# Side chain by side chain: a minibinder for a plasmid stabilization protein

A tryptophan sits on a strand of our target, a plasmid stabilization protein from Alphaproteobacteria, presenting its broad aromatic ring to an 80-residue minibinder. Here we rank variants of that binder. Every structure and every change in binding is a computational prediction, not an experimental observation.

Target sequence: MKIVFLEATTRDILWFRYYYRSVFPEGSAKAAAHLKGIQRTLAANPYAGHKSEACENVRELSITRTPFTLIYRVAPTRIEVLRLWDTRQGNGF

Starting binder: MNIIIEKEDEGGVSQVIVNMMMALRKARKKNPNLSEAELYRIMADFAKRLKRVSPVSDETIREALRKMKKTVERILKAQQ

The binder pairs a short strand with the target around F5 and lays its first helix across the surface bearing target W85. Each candidate is made from, and compared with, the best design so far. Its swaps carry forward only if it ranks higher. Residues belong to the binder unless marked as the target's.

## Candidate 1: G12S

What does serine do in place of a loop glycine?

Result: The ranking barely moves. Neither residue makes lasting contact with the target.

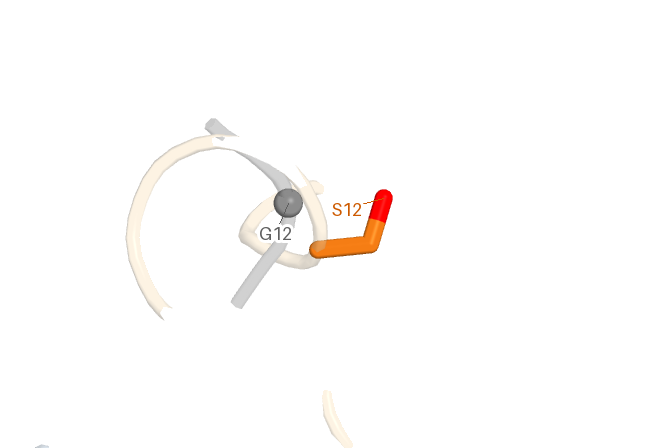
G12S, with the old residue gray and the new one orange; target residues, blue in close-ups, are too distant to appear. Only one of the repeated predictions is pictured each time, with dashes for its possible hydrogen bonds; the text goes by what most predictions agree on, which may be fewer bonds.

## Candidate 2: R25D

What follows from reversing a charge on the first helix?

Result: Predicted binding is weaker. R25 forms a salt bridge with target E60 and rests against target W85. Aspartate might repel that glutamate, but the variant cannot be placed reliably, so its contacts are unknown.

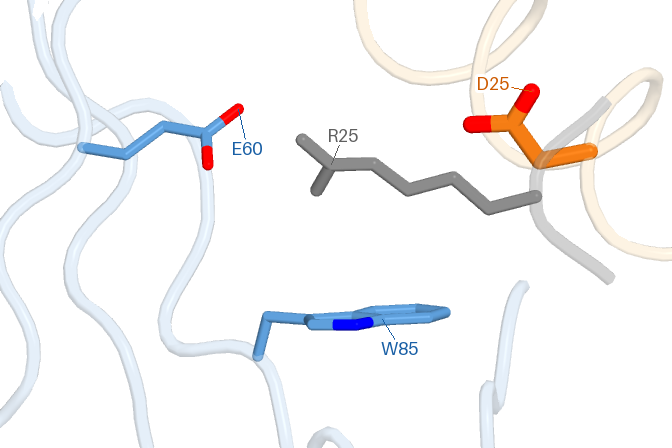
R25D beside target E60 and W85.

## Candidate 3: M22D

How does aspartate fare a turn earlier?

Result: This candidate ranks lower. M22 nestles among target I71, R83 and W85. The variant has no dependable bound arrangement, plausibly because burying a charge in this largely nonpolar patch is costly.

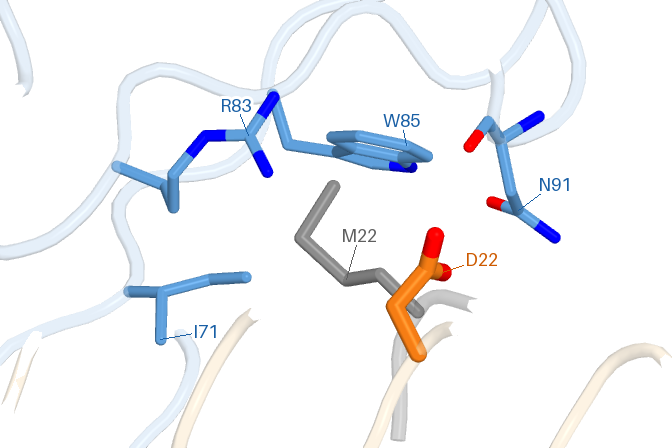
M22D with target I71, R83, W85 and N91.

## Candidate 4: I3L, D9N and K29R

What do two conservative loop swaps and one in the first helix add up to?

Result: Predicted binding is about the same. L3 meets target F5 and I13, as isoleucine does. N9 leaves target L6 and the like charge of target E80, only grazing target R78, while R29 loses lysine's faint contact with target T87.

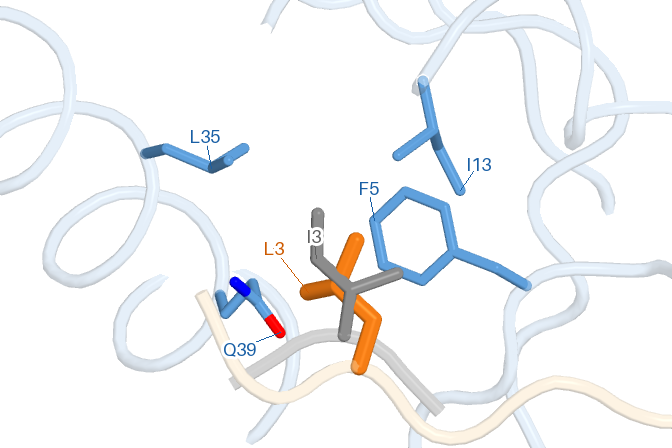
I3L with target F5, I13, L35 and Q39.

## Candidate 5: M22L

How does leucine compare with methionine on the first helix?

Result: The modelled interface improves, and M22L is kept. Leucine touches the same target residues, I71, R83 and W85, so the contacts alone do not explain the gain. Its less flexible side chain may cost less to hold in place.

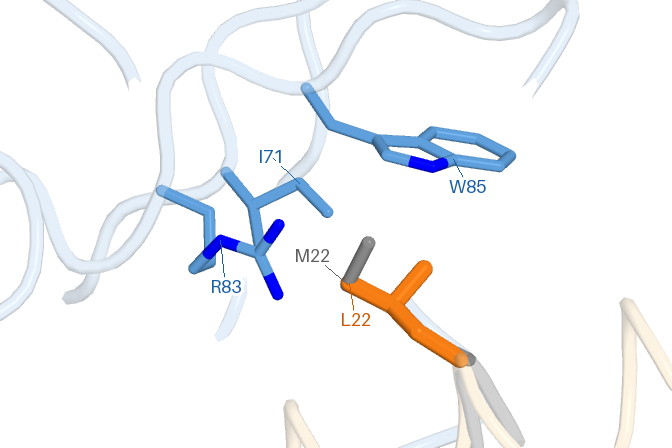
M22L among target I71, R83 and W85.

## Candidate 6: R25A

What happens when the helix's R25 is trimmed to alanine?

Result: The design ranks lower. A25 reaches neither target E60 nor target W85, and K29 loses a hydrogen bond to the backbone of target T87. Arginine's reach appears useful here.

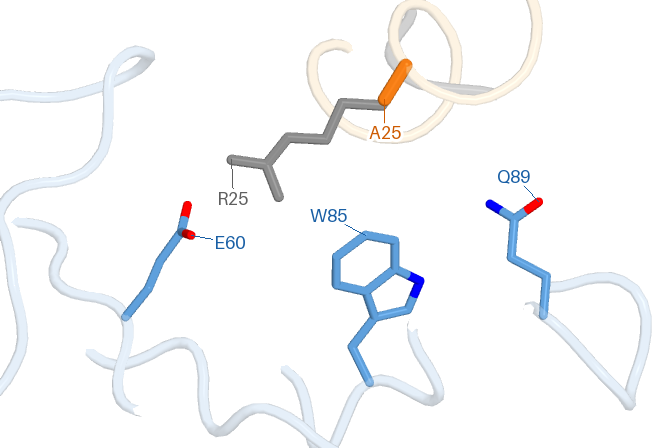
R25A with target E60, W85 and Q89.

## Candidate 7: R25Y

And with an aromatic ring at that position?

Result: The modelled interface deteriorates. Tyrosine still lies against target W85, but the salt bridge to target E60 disappears, as does K29's bond to target T87. Ring contact alone does not seem to replace arginine.

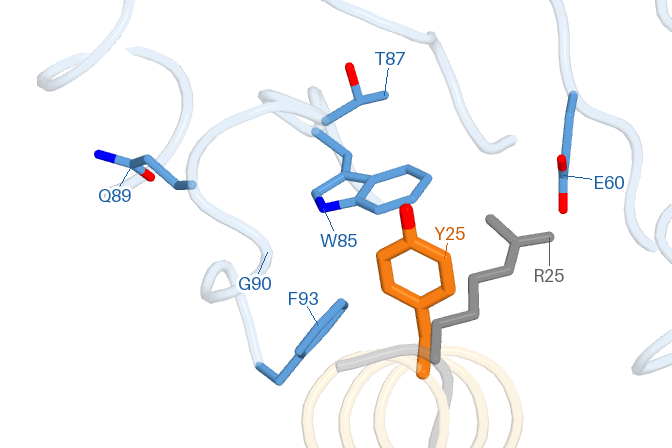
R25Y with nearby target residues, including E60, W85 and T87.

## Candidate 8: D9K

Does reversing this loop charge matter?

Result: The rank holds steady. D9 has no persistent partner in the best design so far, and K9 merely brushes target L6.

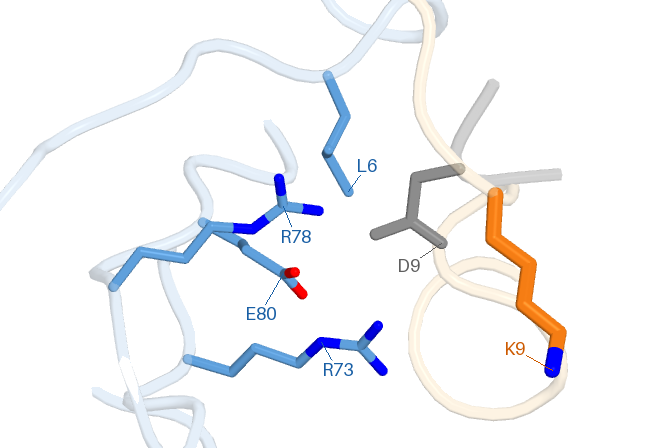
D9K near target L6, R73, R78 and E80.

## Candidate 9: G12S

How does the loop serine behave with L22 in place?

Result: Predicted binding is stronger, so G12S carries forward. S12 still has no stable target contact, while R25 shifts from target W85 toward target G90, N91 and G92. Serine may restrict the loop, but the contacts do not explain why it helps only now.

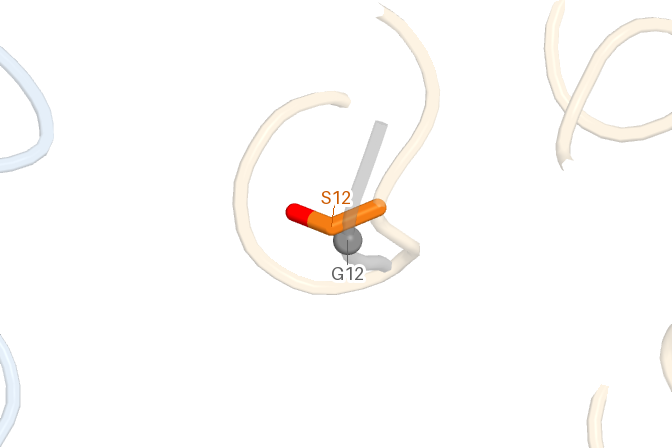
G12S, with no target residue near enough to draw.

## Candidate 10: M21D, F46K and R49E

What comes of placing new charges on the first two helices?

Result: The trio ranks higher and joins the best design so far. D21 retains contact with target A54, loses target E53 and sits near the like charge of target E60. On the second helix, K46 skims target F93 and E49 has no steady partner. These contacts offer no clear explanation, and no single swap can take the credit.

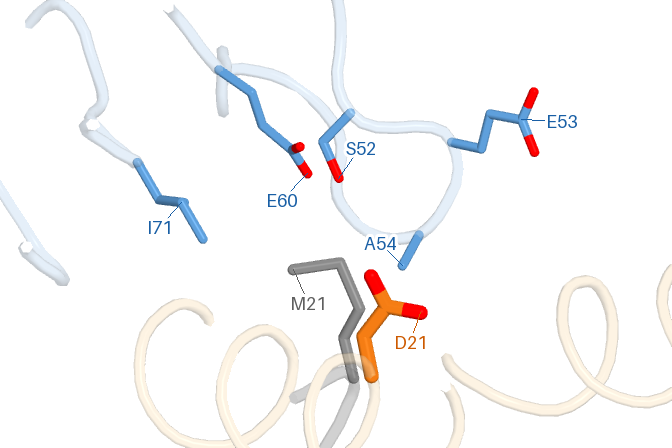
M21D with target S52, E53, A54, E60 and I71.

## Candidate 11: E8K

What if a loop glutamate becomes lysine?

Result: Predicted binding hardly changes. Both residues touch target L6. Lysine adds a salt bridge to target E80 but approaches the positive target R73, and those effects may cancel.

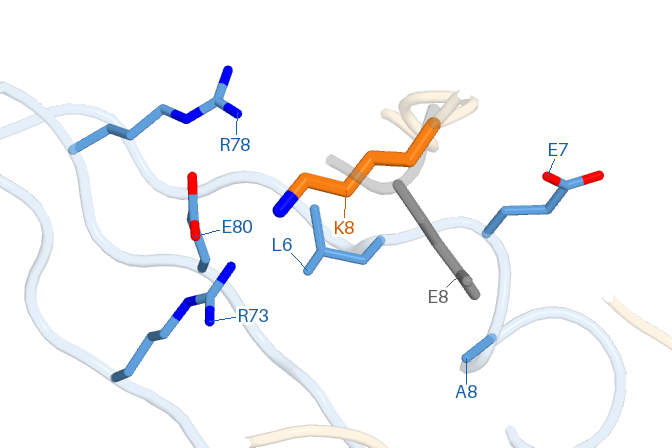
E8K with surrounding target residues, including L6, R73 and E80.

## Candidate 12: G11L

How does the loop respond to leucine in place of glycine?

Result: The modelled interface improves, and G11L stays. Where glycine has no regular contact, leucine lightly touches target A8, and Q15 now meets target L6. A small repositioning may contribute alongside the added nonpolar surface.

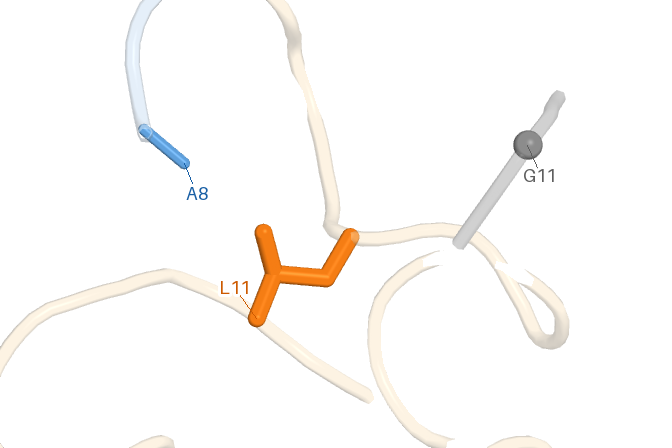
G11L near target A8, with the old binder overlaid on the new pose.

## Candidate 13: R25H, K29T and R74N

What is the effect of replacing positive residues on the first and third helices?

Result: The design ranks about level. None of the new residues holds a target contact. Gone are R25's interactions with target E60 and W85, K29's light touch on target T87 and Q89, and R74's salt bridge to target E53. Given the earlier swaps at 25, the contacts leave this tolerance unexplained.

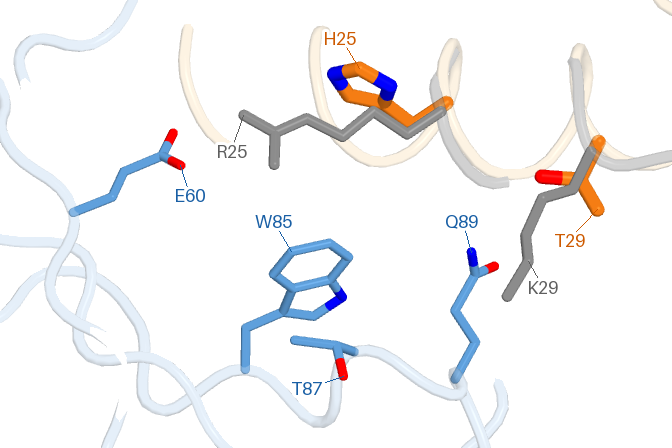
R25H and K29T with target E60, W85, T87 and Q89.

## Candidate 14: V18I

Does an extra carbon on the first helix make a difference?

Result: Predicted binding stays much the same. Isoleucine preserves valine's contacts with target V58 and I71 and adds target C55. This nonpolar patch apparently accepts either.

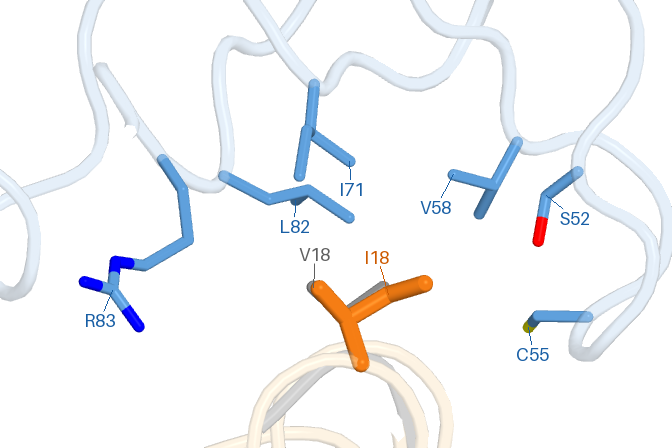
V18I amid target residues including C55, V58 and I71.

## Candidate 15: M1Q

What does a polar residue do at the binder's tip?

Result: The ranking is essentially unchanged. Glutamine gives up methionine's contact with target L35, suggesting that this contact contributes little.

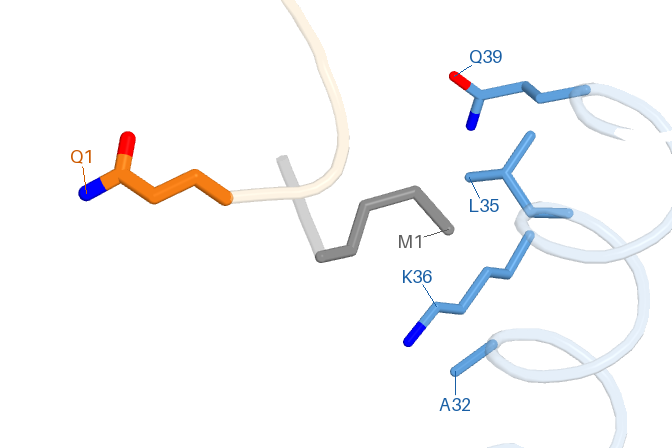
M1Q near target A32, L35, K36 and Q39.

## Candidate 16: E6W, E8L and S14F

How do large hydrophobic residues fare across the strand, loop and first helix?

Result: The modelled interface is comparable. W6 keeps the backbone hydrogen bonds to target F5 and E7 but loses the salt bridge to target R78. L8 shifts from target E7 to target L6. F14 settles against target C55 and R73, while S12 loses its hydrogen bond to that arginine. Added packing may offset the lost polar contacts.

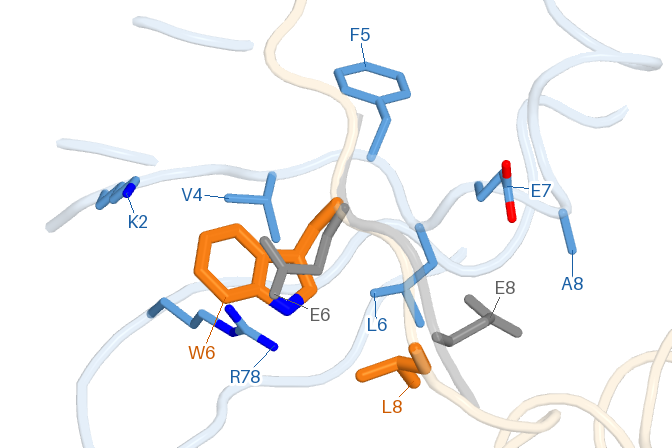
E6W and E8L with target residues including F5, L6, E7 and R78.

## Candidate 17: L22F

What happens with phenylalanine at helix position 22?

Result: Predicted binding is weaker. F22 retains target I71 and W85 but loses target R83. The larger, rigid ring probably fits this patch less well than leucine.

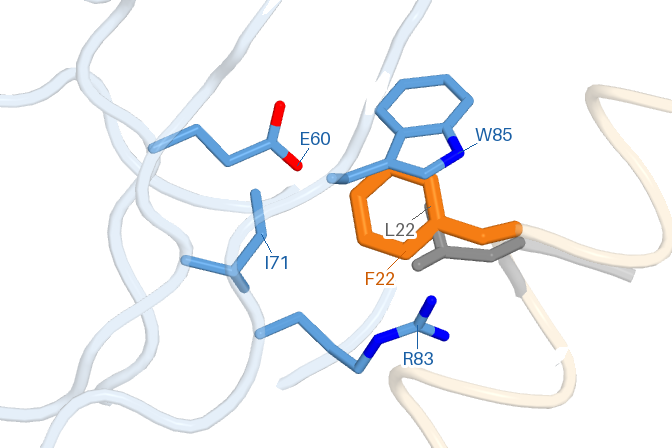
L22F with target E60, I71, R83 and W85.

## Candidate 18: K46L

Does it matter whether this second-helix position is charged or nonpolar?

Result: The two designs rank alike. Neither lysine nor leucine consistently engages the target.

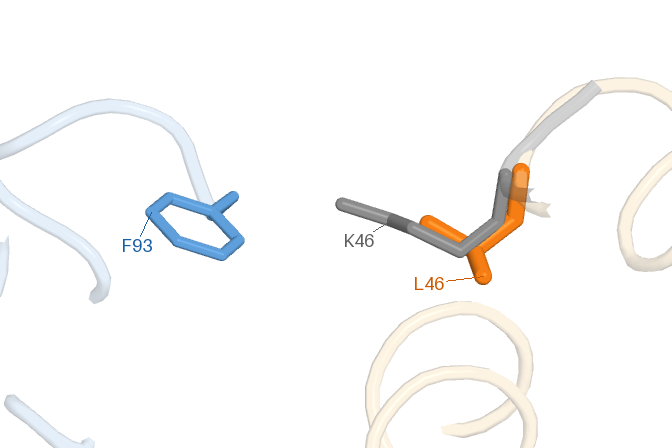
K46L near target F93.

## The best design: G11L, G12S, M21D, M22L, F46K and R49E

Candidate 12 is the best overall. It ranks far higher than the start, and its interface is predicted with confidence.

Final binder: MNIIIEKEDELSVSQVIVNMDLALRKARKKNPNLSEAELYRIMADKAKELKRVSPVSDETIREALRKMKKTVERILKAQQ

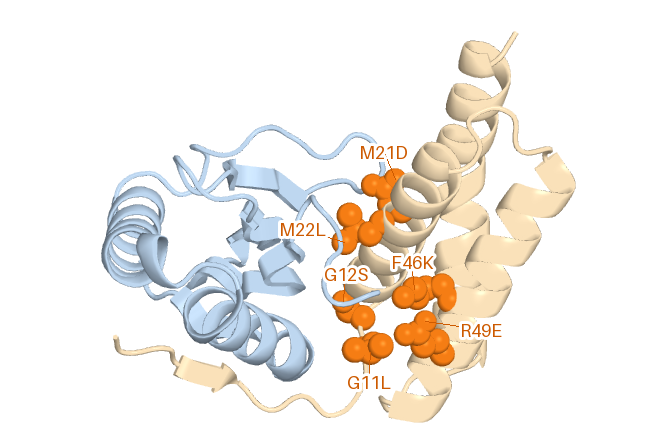
The final complex, with the target pale blue, the binder pale orange and side chains changed from the start shown as orange spheres.

## What this target wants

The predictions favor aliphatic side chains at the center of the first helix. Leucine ranks best of those tried at 22, against target I71, R83 and W85, while valine or isoleucine suits 18. Arginine is favored at 25, where it can reach both target E60 and W85.

The binder's strand adds backbone hydrogen bonds from positions 4 and 6 to target F5 and E7, with an aliphatic residue at 3 against target F5 and I13. In the loop, the predictions prefer leucine at 11 and, once L22 is present, serine at 12. D21, K46 and E49 are supported only as a group.

The swaps to avoid, by these predictions, are aspartate or phenylalanine at 22 and aspartate, alanine or tyrosine at 25, although histidine there is tolerated within a combined swap. An extra contact, as at 8 or 18, does not by itself make predicted binding stronger.